# Changing a minibinder against a Rhodovibrio salinarum PAS protein

The target was a PAS domain-containing protein from Rhodovibrio salinarum.

Target sequence: MRVYDPLDSCGSTTLAKPLRTFKDVHSCPAPLRSLHQYWQSKRQGNALPTRDDIDPIELRSYLGRITLAERRGSELVYQLVGADLASEWGFESTGKRIVETVPASHRDTFVALYATVLTEACPVHATLPPPSRRESDLTIDKLFLPLSYDGRSVDMVLTYATKPRERRTEEP

Starting binder sequence: MKFLGEREAELNGRKARRYDFIDEENNDIVVLIIFPDEDDDEYTVFIIRKLPDSRTIKVMFLTEKELDELLNFMFSQ

Folding the sequences together gives this model.
């Protein structure tokens, strides 16, 4: 049972008050919006895409900063880590549990972010300090996209992370 | 922001405080989750905005002073 007003992601934009959708959120960088749209194009009805629906050739411009993790019980294990991310992190993470790869300062954060996408079964856009530095003035944007073996439960998570950037000083 | 309620919550087996708001201008539910880090006076804070088909989450590591400022801002809306 939902408590708040049902979503109307429909495209009527003639109302006096703009509707807020993922594409209307100004904090979502263009590469993340495009990847989200790609993921959405692979759905059949309300079913989540499968891994086989995701074509690496179509995603070639993203591959260096992509991860793919598979759910194994209550944990997630990296199946793929893009080369740019691996270089940024300074170690190879394929085959490791996510909790093994994240510094202590971000461990609870990453567990919570992945738990959110696993439970909500929808895209999650996170903005956070980079995992390699807690006290940094830098920020990354990370998109989490659920994938399923059967279209319903979340069995894998595809992520994309931007390069760290300075927080915009012009924002209020 | 209109405050809707406060409750205790648990995140990753750790105690957390949760505040629920509604952004009346955009009709979005906004959830603030706060849990203390092991270091004194430091907190991890999640601001979660629920959109019709997705979620946005801003994660911040704040001192107690910064957290007080954020809370004052959120409740003064």
């Amino acid at each position: 049972m939902r408590v708040y007003d049902p979503l109307d992601s429909c495209g009527s934009t003639t109302l006096a008050k703009p509707l807020r959708t993922f594409k209307d959120v100004h904090s979502c960088p263009a590469p993340l919006r495009s990847l989200h749209q790609y993921w959405q194009s692979k759905r059949q009805g309300n079913a989540l895409p499968t891994r086989d629906d995701i074509d690496p050739i179509e995603l070639r411009s993203y591959l260096g900063r992509i991860t793919l993790a598979e759910r194994r019980g209550s944990e997630l294990v990296y199946q793929l880590v893009g080369a740019d991310l691996a270089s940024e992190w300074g170690f190879e993470s394929t085959g490791k549990r996510i909790v093994e790869t994240v510094p202590a300062s971000h461990r609870d954060t990453f567990v919570a972010l992945y738990a959110t996408v696993l439970t909500e079964a929808c895209p999650v856009h996170a903005t956070l300090p980079p995992p390699s530095r807690r006290e940094s003035d830098l920020t990354i944007d990370k998109l989490f996209l659920p994938l399923s073996y059967d279209g319903r439960s979340v069995d894998m998570v595809l992520t994309y992370a931007t390069k760290p950037r300075e927080r915009r000083t012009e924002e209020p | 922001m209109k405050f809707l309620g406060e409750r205790e919550a648990e995140l990753n087996g750790r105690k957390a405080r949760r505040y629920d708001f509604i952004d009346e201008e955009n009709n979005d539910i906004v959830v603030l989750i706060i849990f203390p880090d092991e270091d004194d006076d430091e907190y991890t804070v999640f601001i979660i905005r629920k959109l019709p088909d997705s979620r946005t989450i801003k994660v911040m590591f704040l001192t107690e002073k910064e957290l007080d400022e954020l809370l004052n801002f959120m409740f003064s809306q």

However plausible they seem, all the structures and binding effects here were computed rather than measured.

## E25G and F61I

With E25G and F61I, the predicted complex was looser than with the starting design, our current lead. The binder's Phe61 had rested against the target's His106, Pro129 and Arg134. In a shifted pose, isoleucine only grazed Pro129. Binder position 25, in a loop, made no lasting contact either way, so the missing ring seemed the likelier cause.

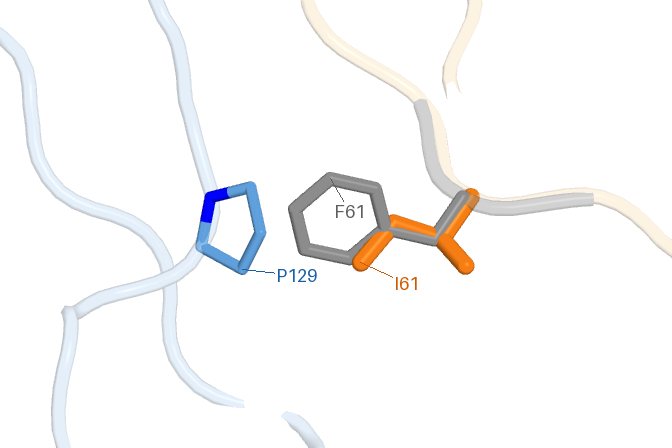
F61I near target Pro129, with the old side chain gray, the new one orange and target residues blue. Here and below, any dashes link polar atoms that lie close in one sampled model; a bond that most other predictions lack is treated as absent in the text.

## T44Q and I57D

Predicted affinity after T44Q and I57D stood far below the current lead's, and the mutant could not be placed reliably. The binder's Thr44 had only brushed the target. Its Ile57, on the fifth strand, had nestled against target Leu113, Thr116 and Val124 while forming backbone hydrogen bonds with His125 and Thr127. Burying a charge in that largely nonpolar patch was probably costly.

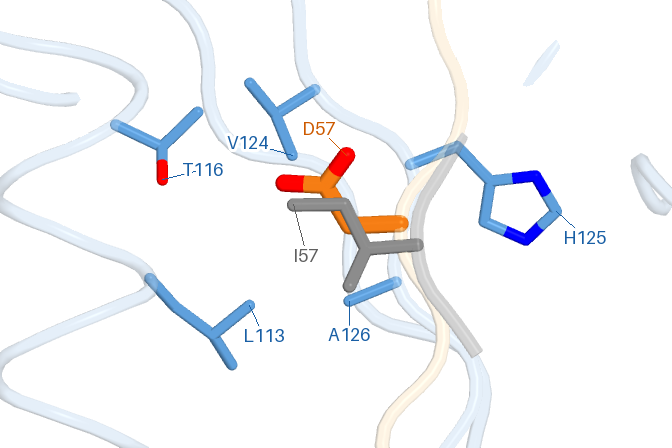
I57D overlaid on the earlier pose, near target Leu113, Thr116 and Val124.

## S54G and F61P

S54G and F61P on the binder sent predicted binding far down, leaving no dependable pose. Binder Ser54 had leaned on target Pro123. Glycine adds flexibility, and proline lacks a backbone hydrogen-bond donor, so together they may have unsettled the fifth strand as well as removing its aromatic ring.

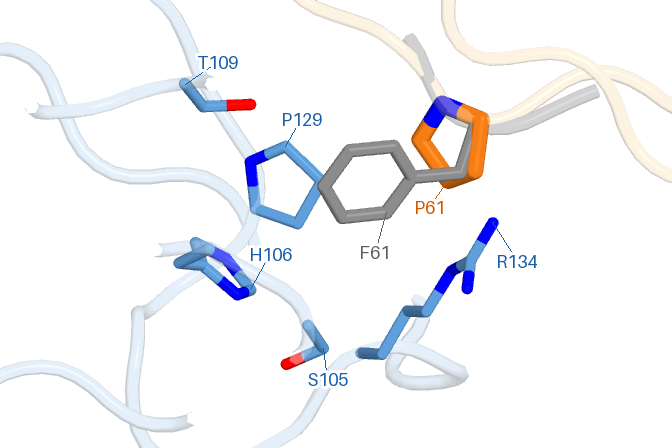
F61P overlaid on the earlier pose, near target His106, Pro129 and Arg134.

## I57M and F61L

In terms of predicted binding, I57M and F61L made the binder far inferior to the current lead. The pose moved, and binder Met57 lacked isoleucine's contact with target Leu113 and its backbone bond to Thr127. Binder Leu61 retained only target His106, and packing on the target's Thr109, Val111 and Ala112 thinned. Staying hydrophobic was apparently not enough without a matching shape.

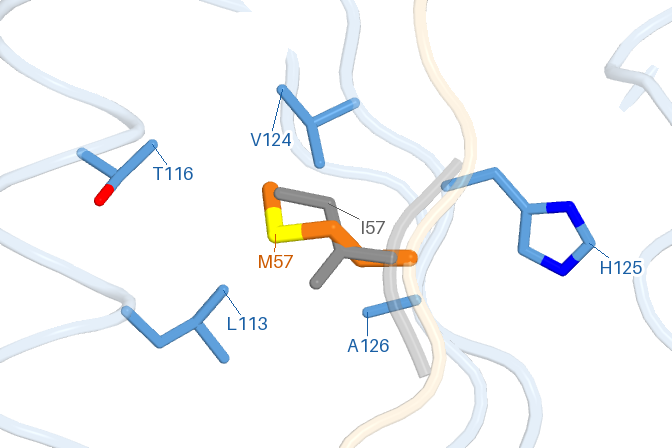
I57M near target Leu113, Thr116 and Val124.

## F46E and F61D

The complex bearing F46E and F61D was predicted to be far looser than the current lead's, with no trustworthy arrangement. Phe46, on the binder's fourth strand, had covered target Thr109 and Ala112. Two interface rings thus became carboxylates, which presumably preferred water to these surfaces.

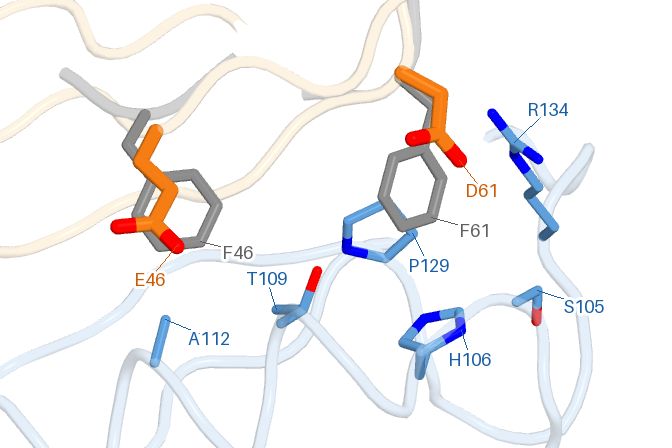
F46E and F61D overlaid on the earlier pose, near target His106, Thr109, Ala112 and Pro129.

## E25R and I57V

Computed affinity after E25R and I57V stood far below the current lead's. Binder Arg25 found no stable partner. In a shifted pose, binder Val57 kept its backbone bonds and met target Leu113 and Ala126, but no longer Thr116 or Val124. This suggested that the patch needed isoleucine's extra carbon, though neither change was tested alone.

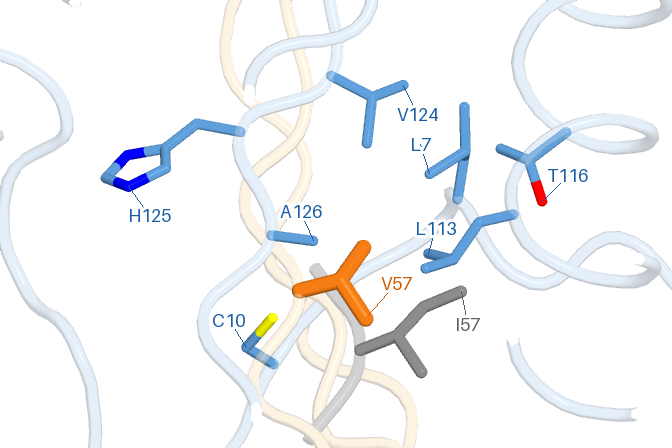
I57V near target Leu113, Thr116, Val124 and Ala126.

## E25Y and V59D

With E25Y and V59D on the binder, modelled binding went sharply down. Binder Val59 had sat against target Thr109 and Leu128, backbone-bonded to Thr127. The mutant docked differently, its Asp59 forming a salt bridge with target Arg33 while its Tyr25 stayed unengaged. The original site probably could not accommodate the charge.

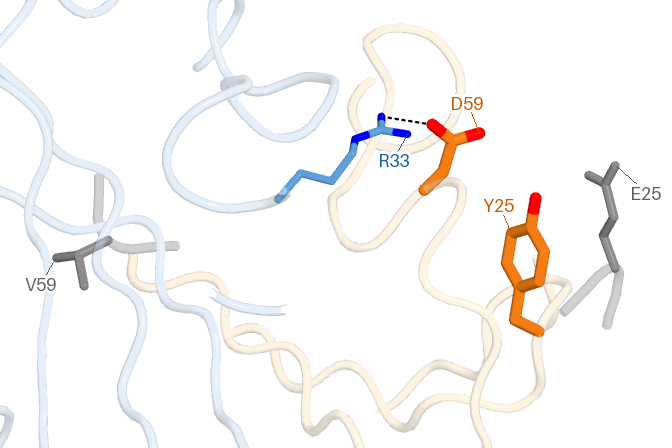
V59D and E25Y, with target Arg33.

## D53G and V59A

For binding the target, D53G and V59A were predicted to leave the binder far inferior to the current lead. No convincing pose emerged. The binder's loop residue Asp53 had only skimmed target Cys122 and Pro123. Alanine may have underfilled valine's space, while glycine may have loosened the loop.

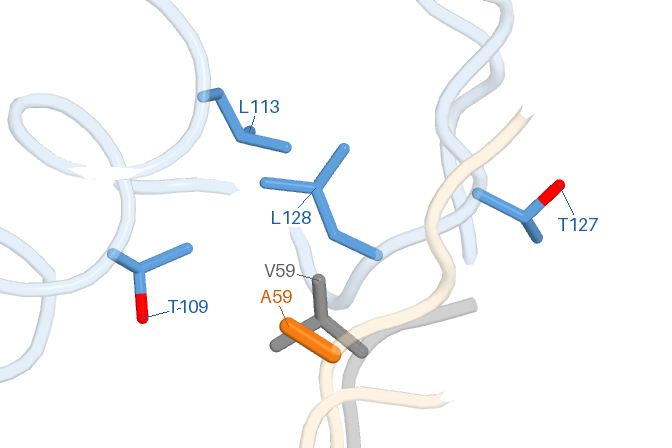
V59A overlaid on the earlier pose, near target Thr109, Leu113 and Leu128.

## R49V and F61I

With R49V and F61I, the modelled complex was about as tight as with the current lead, which remained the starting design. Binder Ile61 again made only glancing contacts. But as the pose shifted, binder Val49 reached target Val25, whereas arginine had held no steady contact. That gain perhaps offset the lost ring.

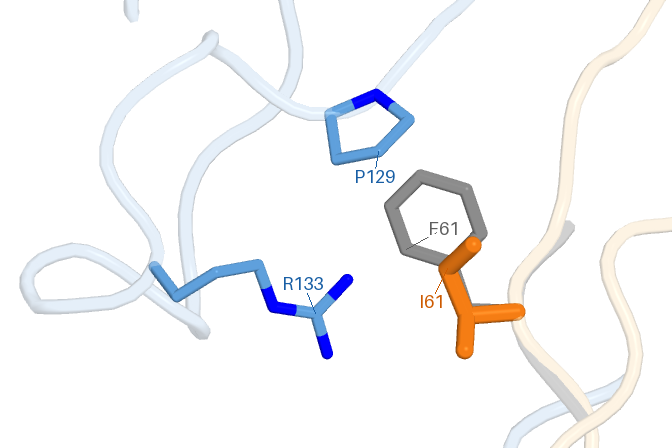
F61I near target Pro129 and Arg133.

## L11I and S54G

Expected affinity after L11I and S54G fell far below the current lead's. The mutant took another pose, losing the contacts of binder Leu11 with target Ala112 and binder Ser54 with target Pro123. Both mutants containing S54G had now fared badly, though neither isolated it.

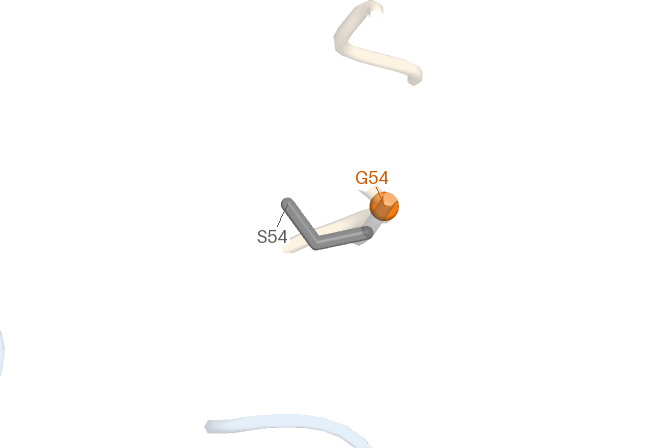
S54G, with no target residue near enough to draw.

## T56K and K58D

T56K and K58D on the binder brought predicted binding up, and this mutant became the current lead. Binder Thr56 and Lys58 had scarcely reached target His125 and Thr127, respectively. Now, in a shifted pose, Lys56 hydrogen-bonded to target Ser27, and Asp58 lay against target Phe22. The binder's Val30 and Arg49 also gained target Phe22 and Val25, although its Ile57 lost target Thr116. Lysine's reach plausibly helped widen the interface, but the credit belonged to the pair.

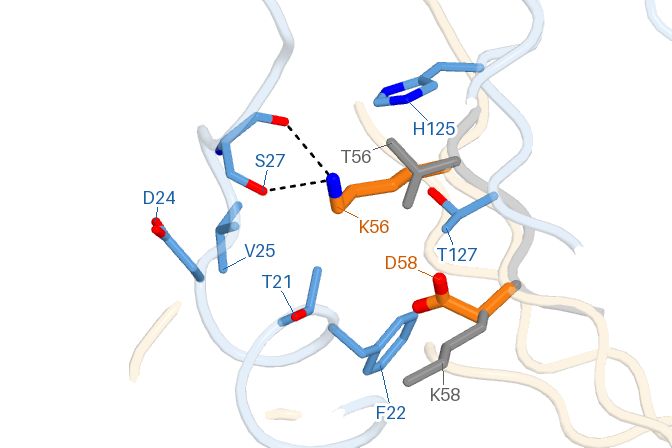
T56K and K58D near target Phe22, Ser27, His125 and Thr127.

## R14Y and F46L

In terms of computed binding, R14Y and F46L left the binder on par with the current lead, and neither was kept. Binder Arg14's salt bridge to target Asp108 disappeared. Binder Leu46 merely brushed target Ala112, where phenylalanine had covered Thr109, Ala112 and Leu113. The contacts did not explain why these losses were tolerated.

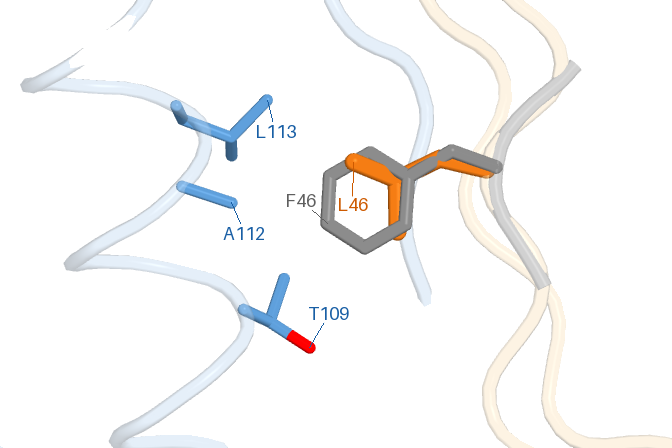
F46L near target Thr109, Ala112 and Leu113.

## K56E and L70V

The complex bearing K56E and L70V was modelled as far looser than the current lead's, without a reliable pose. Glutamate could not donate the side-chain hydrogen bonds that lysine could offer target Ser27. Shortening Leu70, in the binder's helix, may also have cost packing against target Leu15 and Leu19.

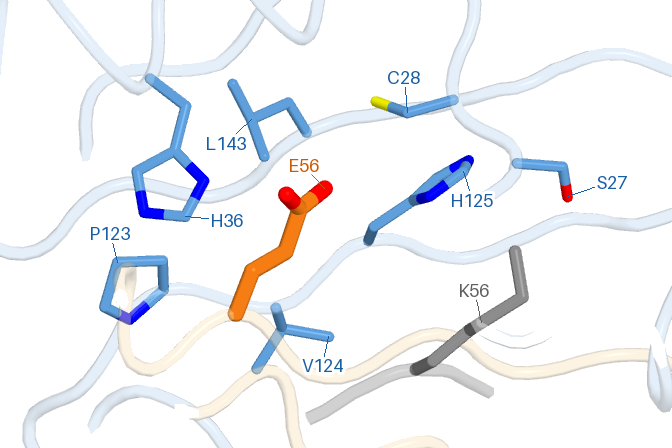
K56E overlaid on the earlier pose, near target Ser27 and His125.

## I57Y and F73V

Predicted affinity after I57Y and F73V stood far below the current lead's, and the placement was again uncertain. Tyrosine was probably too bulky for isoleucine's niche. Valine, meanwhile, offered less surface than Phe73, which had reached from the binder's helix to target Pro6, Leu19 and Lys23.

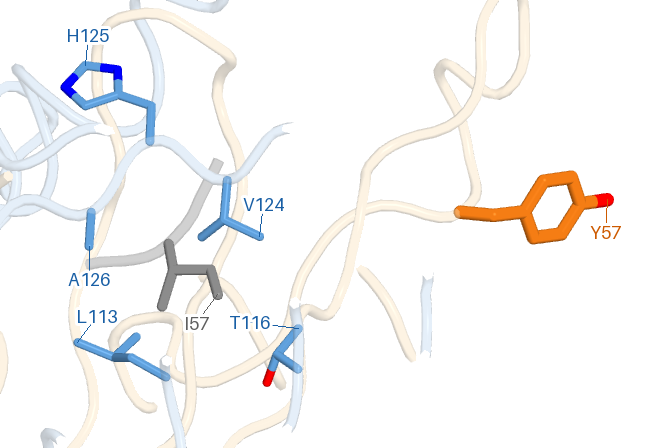
I57Y overlaid on the earlier pose, near target Leu113, Thr116 and Val124.

## L11V and R49H

With L11V and R49H on the binder, computed binding rose, and both changes joined the current lead. Binder Val11 lost touch with target Ala112, while His49 met target Phe22 and Val25, as arginine had by then. The pose shifted: binder Asn12 gained a hydrogen bond to target Asp108, and binder Leu51 and Lys56 settled against target His26 and His125, while some other contacts lapsed. Histidine's compact ring may have suited the nonpolar patch, but its share was not isolated.

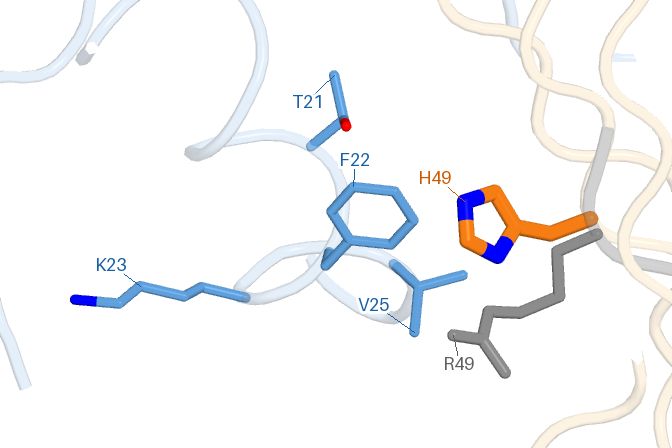
R49H near target Phe22 and Val25.

## F35V and D53Y

For predicted binding, F35V and D53Y put the binder on par with the current lead, so neither was carried forward. Both sat in binder loops at the rim. Val35 just reached target Asp108, where phenylalanine had made no lasting contact, and Tyr53 grazed target Cys122 and Pro123 as aspartate had.

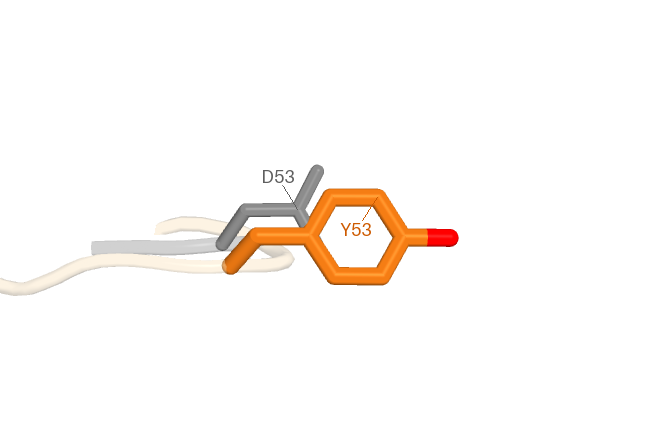
D53Y, with no target residue near enough to draw.

## What this target wanted

The best design carried L11V, R49H, T56K and K58D, and was predicted to bind far better than the start.

Final binder sequence: MKFLGEREAEVNGRKARRYDFIDEENNDIVVLIIFPDEDDDEYTVFIIHKLPDSRKIDVMFLTEKELDELLNFMFSQ

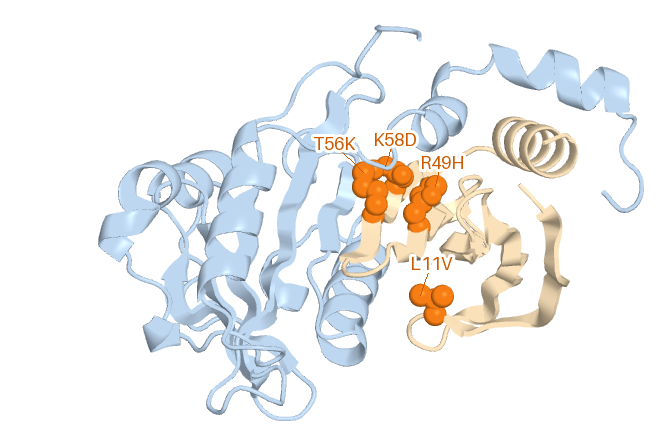
The final complex, with the target pale blue, the binder pale orange and the changed side chains as orange spheres.

The predictions favored a binder strand whose Arg55, Ile57 and Val59 paired with the target's backbone at Pro123, His125 and Thr127, with Arg55 also forming a salt bridge to target Glu120. Snug, branched hydrophobic side chains seemed central, since every mutant altering binder Ile57 or Val59 fared far worse. The binder's Phe46 and Phe61 added aromatic packing, though each gave way to a smaller hydrophobic residue in one mutant without a net loss.

Around that core, the predictions favored binder Lys56 together with Asp58, both finally hydrogen-bonded to target Thr127, and His49, introduced with Val11, against target Phe22 and Val25. Phe73 and Met74 on the binder's helix supplied further nonpolar cover for target Phe22. With the caveat that all changes came in pairs, the predictions argued against acids at binder positions 46, 56, 57, 59 and 61, and against glycine or proline in the pairing strand.